Tuning a minibinder against an ABM domain

The surface this binder covered was part helix, part strand and part loop. It combined methionines, prolines and aromatic rings with exposed backbone and a scattering of charged side chains, and it belonged to an ABM domain-containing protein from Thalassotalea. All structures and binding outcomes here were computed, not measured.

The target: MIHRVNQFYAADNQAQSLKEFFQELVDYINNSEGCMGCQLLQDEQDDSHFVILEQWQTKEAHQASLNQYPADKMQAAMPLFGKPPEGDYYTLIKE

The starting binder, 65 residues long: DEEMSEEEKELEEMFRKAIEGVKNGKIDIKKLAKLLFLAMYGMDNERLKRLYRELMSLYFKKRKQ

Folding the sequences together gives this model.
């Protein structure tokens, strides 16, 4: 099991649109083979700041989910981001 | 840094071509979106992360102009 933690910032006036996009993205991720869980978080002090926490059986399952995500949806989301997304893999140490 | 999978080598080439395209004003938004989503999903290679940051810095700077 591997964890993914991603951080995002919406473009000006796009926080609600980005939130709606992520709600749909999280549904896609949760239905992907090898996904063990996915949580969408919004910063309480900055509505434009989001975190997505993902749990995957393997990095390969995570990457396969990416390859199947619709390209037109990827393209449509680009104007919603205000900063480059950032993320890394983590191993679970303790629950 | 020394050992990359074939998929990572292909990604590096994609990043380098996309950077050149943005510098030359010839942005393929579909490929750019794909590379941004790959950063969301799968990069733990420091060379690829540096290329991603370079590409996105160029893109977001040009988008604001």
């Amino acid at each position: 099991m591997i964890h993914r933690v991603n951080q995002f910032y919406a473009a000006d006036n796009q926080a609600q649109s980005l939130k709606e996009f992520f709600q749909e993205l999280v549904d896609y991720i949760n239905n992907s083979e090898g996904c063990m869980g996915c949580q969408l978080l919004q910063d309480e002090q900055d509505d434009s700041h989001f975190v997505i926490l993902e749990q995957w059986q393997t990095k390969e399952a995570h990457q396969a989910s990416l390859n199947q995500y619709p390209a037109d949806k990827m393209q449509a989301a680009m104007p919603l981001f205000g900063k480059p997304p950032e993320g890394d893999y983590y191993t679970l140490i303790k629950e | 840094d020394e050992e990359m999978s074939e998929e990572e080598k292909e990604l590096e080439e994609m990043f380098r071509k996309a950077i050149e395209g943005v510098k030359n004003g010839k942005i393929d938004i579909k490929k750019l979106a794909k590379l941004l989503f790959l950063a969301m999903y799968g990069m733990d290679n420091e060379r690829l992360k540096r290329l991603y940051r370079e590409l996105m810095s160029l893109y977001f700077k040009k988008r604001k102009q």

Each design mutated the baseline, meaning the best binder so far, and was compared with it.

The first design, S57N, changed a serine in the binder's third helix that had no steady contact with the target. It was predicted to be neutral and was not kept. Asn57 only grazed the target's Pro84, probably too lightly to matter.

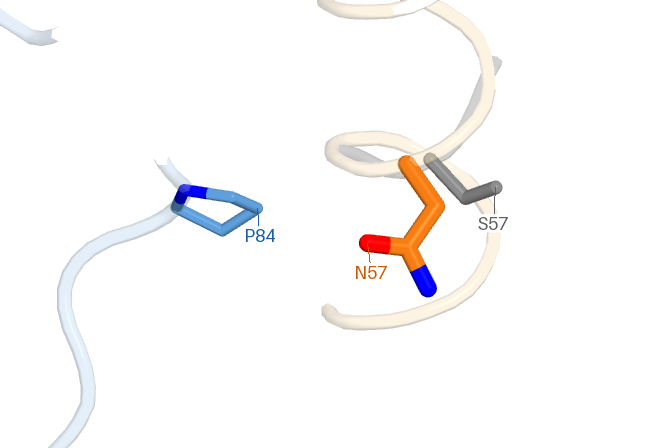
S57N near the target's Pro84, with the old side chain gray, the new one orange and target residues blue. In every panel, a dashed line is a polar contact in that particular model; some don't hold up in repeat predictions, and the text doesn't count them.

L36M/F60I altered two helices. Leu36, in the second, rested against the target's Met78, Phe81 and Pro85, while Phe60, in the third, covered the target loop from Phe81 to Pro84. The pair was predicted to strengthen binding and became the baseline. Met36 kept leucine's partners and added the target's Met74, whereas Ile60 touched only Gly82 and Lys83. Flexible methionine may have fitted this hydrophobic patch better, but neither mutation was tested alone.

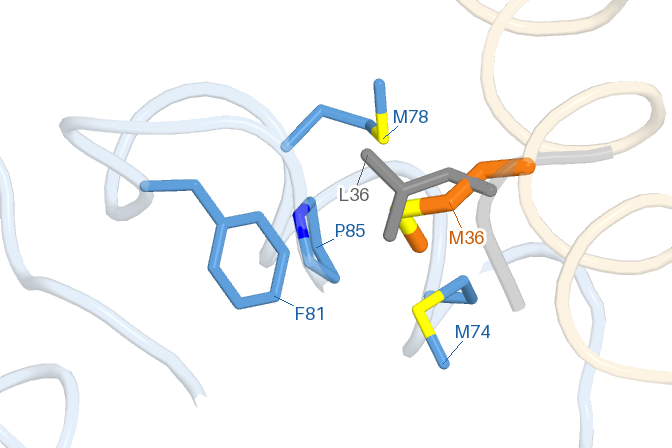
L36M with the target's Met74, Met78, Phe81 and Pro85.

D44E lengthened an acid in the loop between those helices. Asp44 had initially paired with the target's Lys59 but had no steady contact in the current baseline. The design came out ahead in the prediction and was carried forward. Glu44 formed a salt bridge with Lys59, likely helped by the reach of its extra carbon.

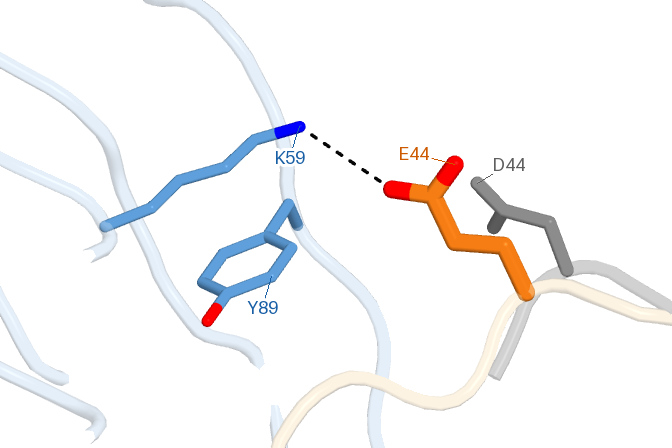
D44E with the target's Lys59 and Tyr89.

In the same loop, G42L replaced a glycine that brushed the target's Arg4 and Tyr89. It was predicted to weaken binding. Leu42 found no steady partner, and the binder's Tyr41 lost a backbone hydrogen bond to the target's Gln63. The turn may have depended on glycine's flexibility.

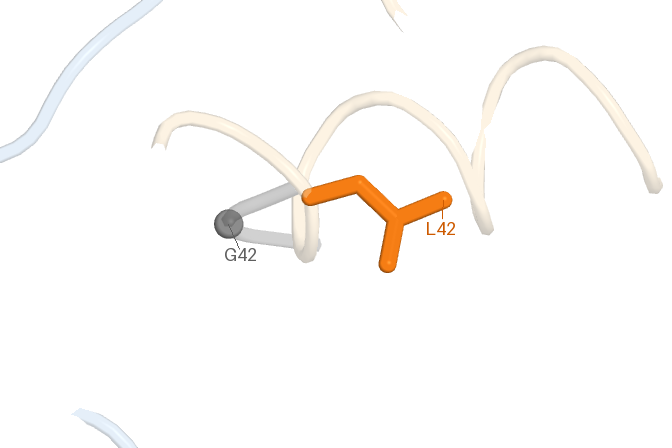
G42L, with the old binder laid onto the new pose and no target residue close enough to draw.

R63Q shortened a third-helix arginine that hydrogen-bonded to the target's backbone at Met78, Pro79 and Phe81. The mutation was predicted to be strongly deleterious. Gln63 made only glancing contact with Pro79, presumably lacking the length and hydrogen-bond donors to engage several carbonyls at once.

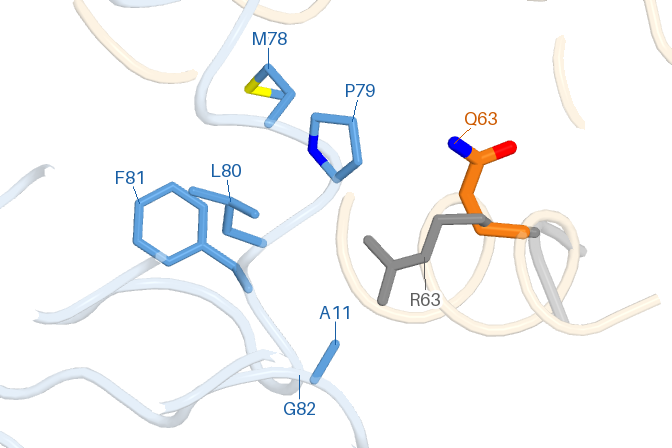
R63Q with the target's Ala11 and Met78 through Gly82.

M36F put a ring where methionine met the target's Met74, Met78, Phe81 and Pro85. This design came out behind in the prediction. Phe36 touched the same residues, so its partners did not explain the decline, though a rigid ring might have fitted less comfortably among them.

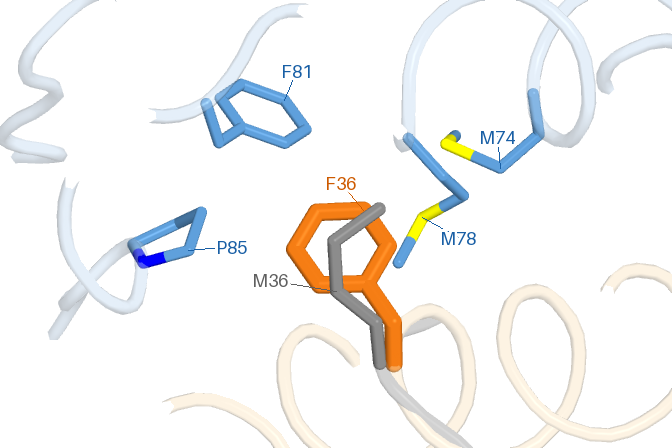
M36F among the target's Met74, Met78, Phe81 and Pro85.

Y52W enlarged a third-helix tyrosine that lay against the target's Pro84 and Pro85 and hydrogen-bonded to the latter's backbone. Binding was predicted to weaken sharply. Trp52 kept both interactions with Pro85 but lost Pro84, suggesting that the larger ring sat poorly on the proline pair.

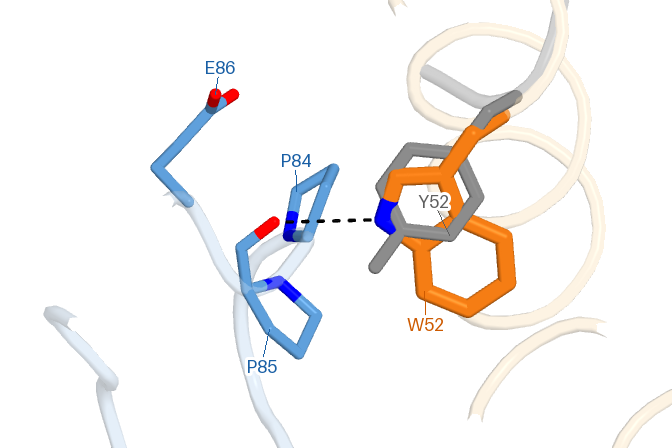
Y52W with the target's Pro84, Pro85 and Glu86.

Y52V swapped that same proline-facing tyrosine for a small, branched residue. It came out far behind the baseline in the prediction. Val52 had no steady target contact. Taken with tryptophan, this suggested that the site favored tyrosine's particular shape and reach.

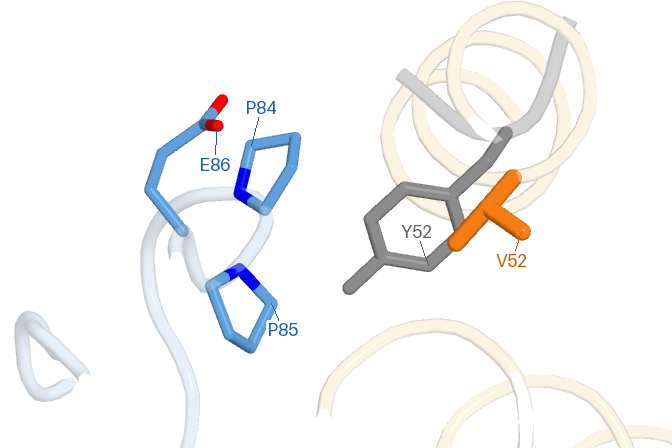
Y52V with the target's Pro84, Pro85 and Glu86.

I60F/R63I restored phenylalanine where Ile60 touched the target's Gly82 and Lys83, and removed the arginine bonded to the nearby target backbone. The combination was predicted to weaken binding greatly. Phe60 regained the target's Phe81 and Pro84, but Ile63 engaged nothing steadily. Given R63Q, the missing hydrogen bonds were a plausible cause, although this design did not separate the mutations.

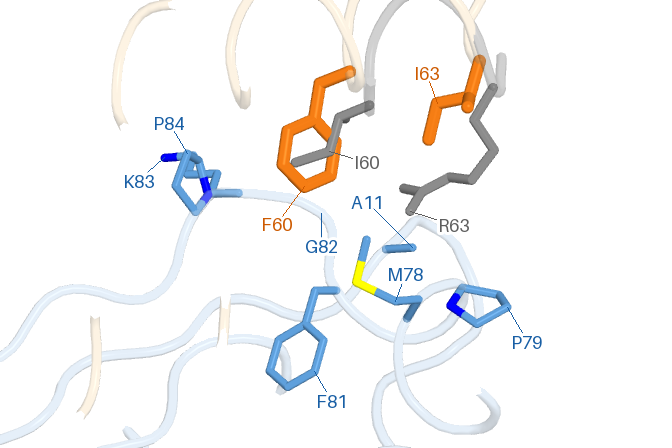
I60F/R63I with target residues including Met78, Pro79 and Phe81 through Pro84.

K49E reversed the charge of a third-helix lysine that formed a salt bridge with the target's Asp88. It was predicted to be deleterious. Glu49 sat close to Asp88, probably turning attraction into repulsion.

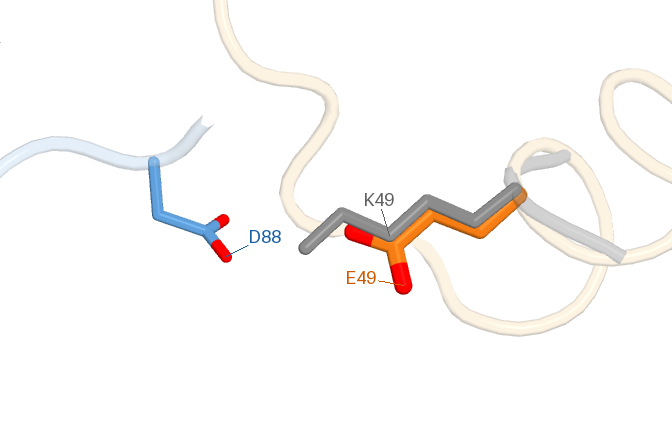
K49E beside the target's Asp88.

F37W/I60M changed Phe37, which faced the target's Leu66, Asn67 and Met74 from the second helix, along with Ile60 over the target's Gly82 and Lys83. In the prediction, the pair fell far behind. Trp37 reached the target's Phe21, Leu25 and Tyr69, and Met60 spread along the loop, but the binder's Met36 and Met40 lost contacts. The new side chains may have displaced their neighbors, though neither could be blamed individually.

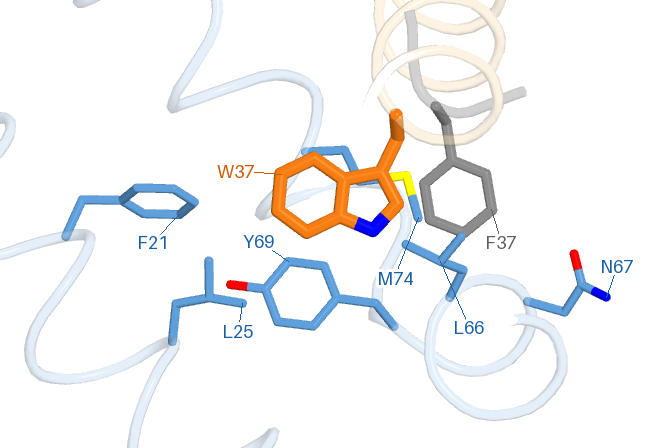
F37W with target residues including Phe21, Leu25, Leu66, Tyr69 and Met74.

M40S/R53N shortened two side chains. Met40, in the second helix, contacted the target's Asn6, Phe8, Pro85 and Glu86, while Arg53, in the third, formed a salt bridge with Glu86. Together the mutations were predicted to be highly deleterious. Ser40 retained only a backbone hydrogen bond to the target's Arg4, and Asn53 scarcely reached Pro84 and Glu86. Lost packing, lost charge pairing or both could have been responsible.

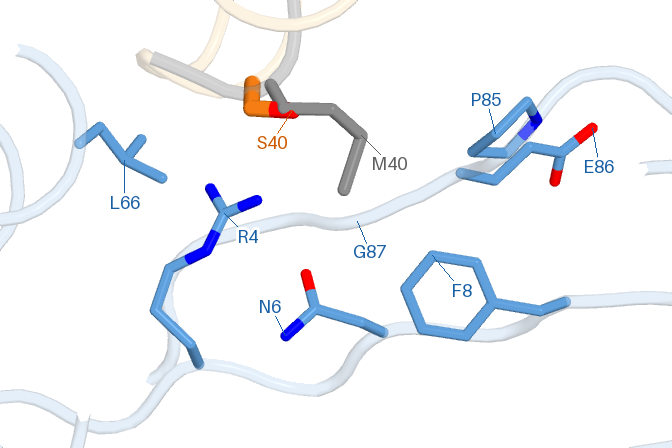
M40S with target residues including Arg4, Asn6, Phe8, Pro85 and Glu86.

M56F replaced a third-helix methionine lying against the target's Met78 and Pro84. It was predicted to weaken binding, even though Phe56 added the target's Phe81, Lys83 and Pro85. The contacts gave no clear explanation, but crowding was possible.

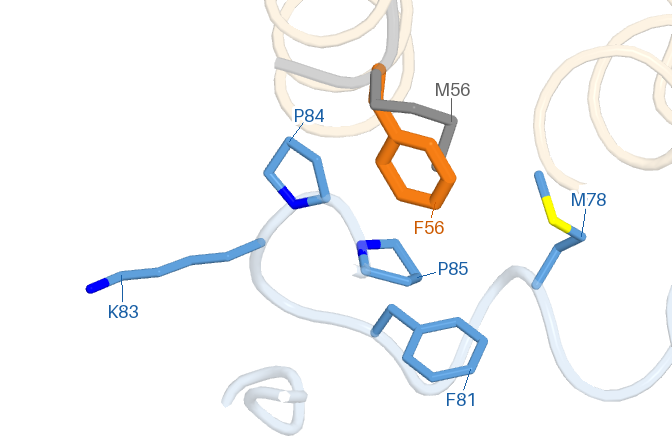
M56F with the target's Met78, Phe81 and Lys83 through Pro85.

Y59F removed the hydroxyl from a third-helix tyrosine resting on the target's Met78. The design came out far behind in the prediction. Phe59 still touched Met78, while the binder's Met40 lost the target's Asn6 and Glu86. Tyr59 hydrogen-bonded to Met78's backbone in some other designs, hinting at a role for the hydroxyl, but that bond was not seen in this baseline.

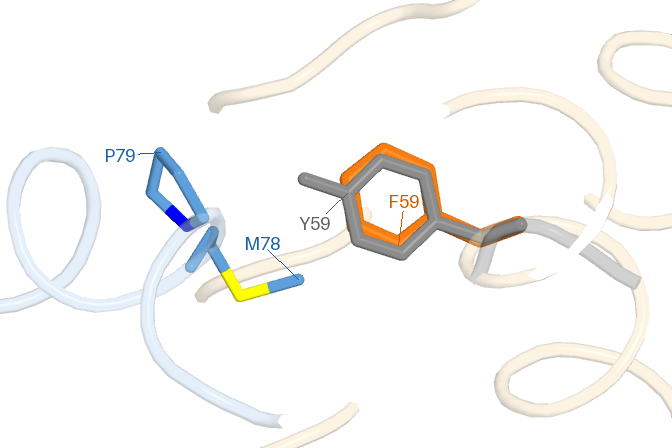
Y59F beside the target's Met78 and Pro79.

M36I/I60V put compact, branched residues in place of Met36, on the patch around the target's Met78, and Ile60, on the target's Gly82 and Lys83. A large loss of binding was predicted. Ile36 held only Met78, and Val60 merely skimmed the loop. Both probably lacked reach, though their separate effects were unknown.

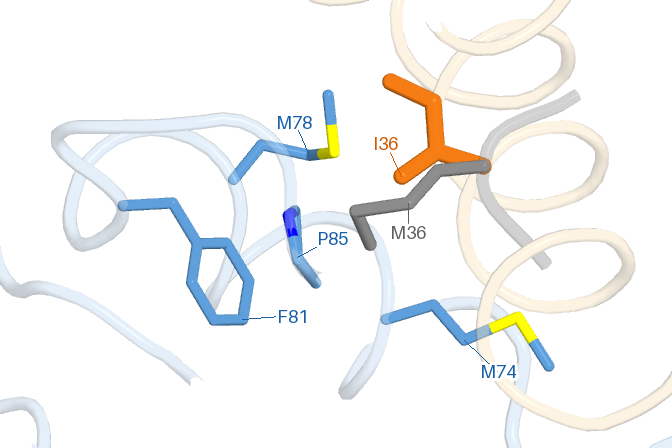
M36I with the target's Met74, Met78, Phe81 and Pro85.

R53L exchanged the arginine paired with the target's Glu86 for a hydrophobic residue. This was predicted to be deleterious. Leu53 lay against the target's Pro84 and Glu86, but that packing apparently could not replace the salt bridge.

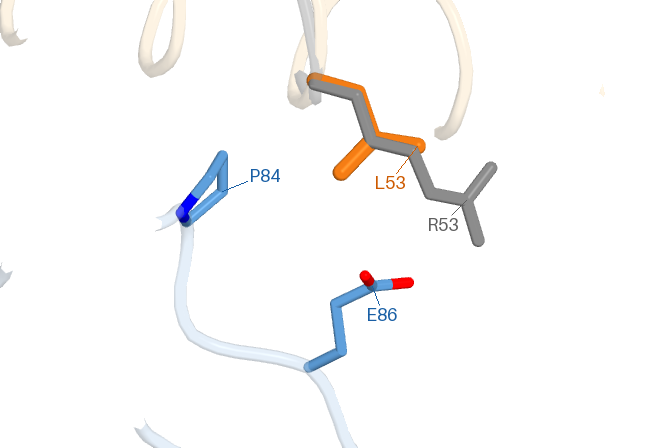
R53L with the target's Pro84 and Glu86.

Y41G removed the side chain at the end of the second helix, where Tyr41 touched the target's Gln63, Leu66 and Asn67 and made backbone hydrogen bonds to Gln63 and Tyr89. The mutation was predicted to be beneficial and was kept. Gly41 made only faint contacts, while the binder's Phe37 gained the target's Tyr69, Ile60 gained Pro84, and Met36 lost Met74. These shifts did not clearly explain the gain, although removing the ring may have let the helices settle differently.

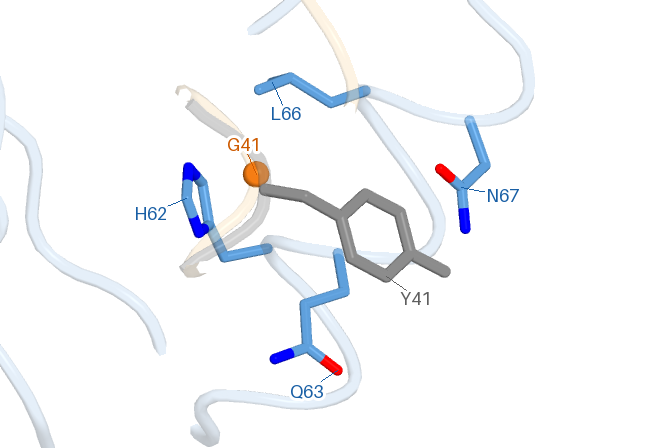
Y41G with the target's His62, Gln63, Leu66 and Asn67.

The best design overall therefore carried L36M/Y41G/D44E/F60I. It came out far ahead of the start in the prediction, with a confidently modelled interface.

Its sequence: DEEMSEEEKELEEMFRKAIEGVKNGKIDIKKLAKLMFLAMGGMENERLKRLYRELMSLYIKKRKQ

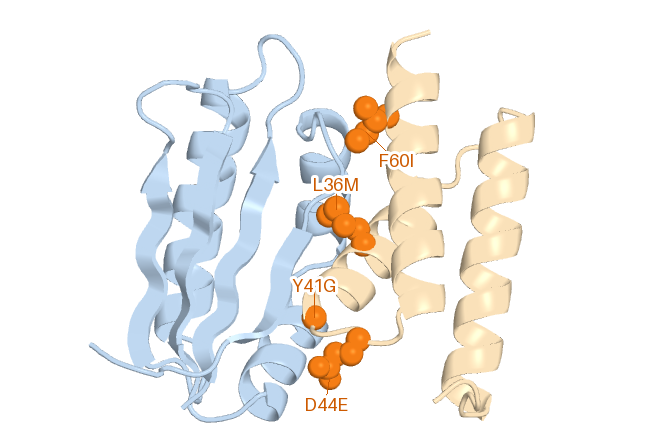
The final complex, with the target pale blue, the binder pale orange and side chains that differ from the start as orange spheres.

For this target, the predictions favored a binder with flexible hydrophobic side chains at the center: Met36 and Met56 around the target's Met78 and neighboring prolines, and probably Met40 against its strands. The binder's Phe37 and Ile60 extended that surface, though those positions were only varied in paired mutations. The target's exposed backbone was best served by the binder's Tyr52, Tyr59 and Arg63, where every replacement came with a large predicted loss.

The predictions also favored complementary charges, with the binder's Glu44, Lys49 and Arg53 facing the target's Lys59, Asp88 and Glu86 respectively, and glycine at binder positions 41 and 42. They argued against phenylalanine at 36 or 56, an acid facing Asp88, and the loss of long side chains that made hydrogen bonds or salt bridges. Bulk added simply to touch more of the target was no guarantee of stronger predicted binding.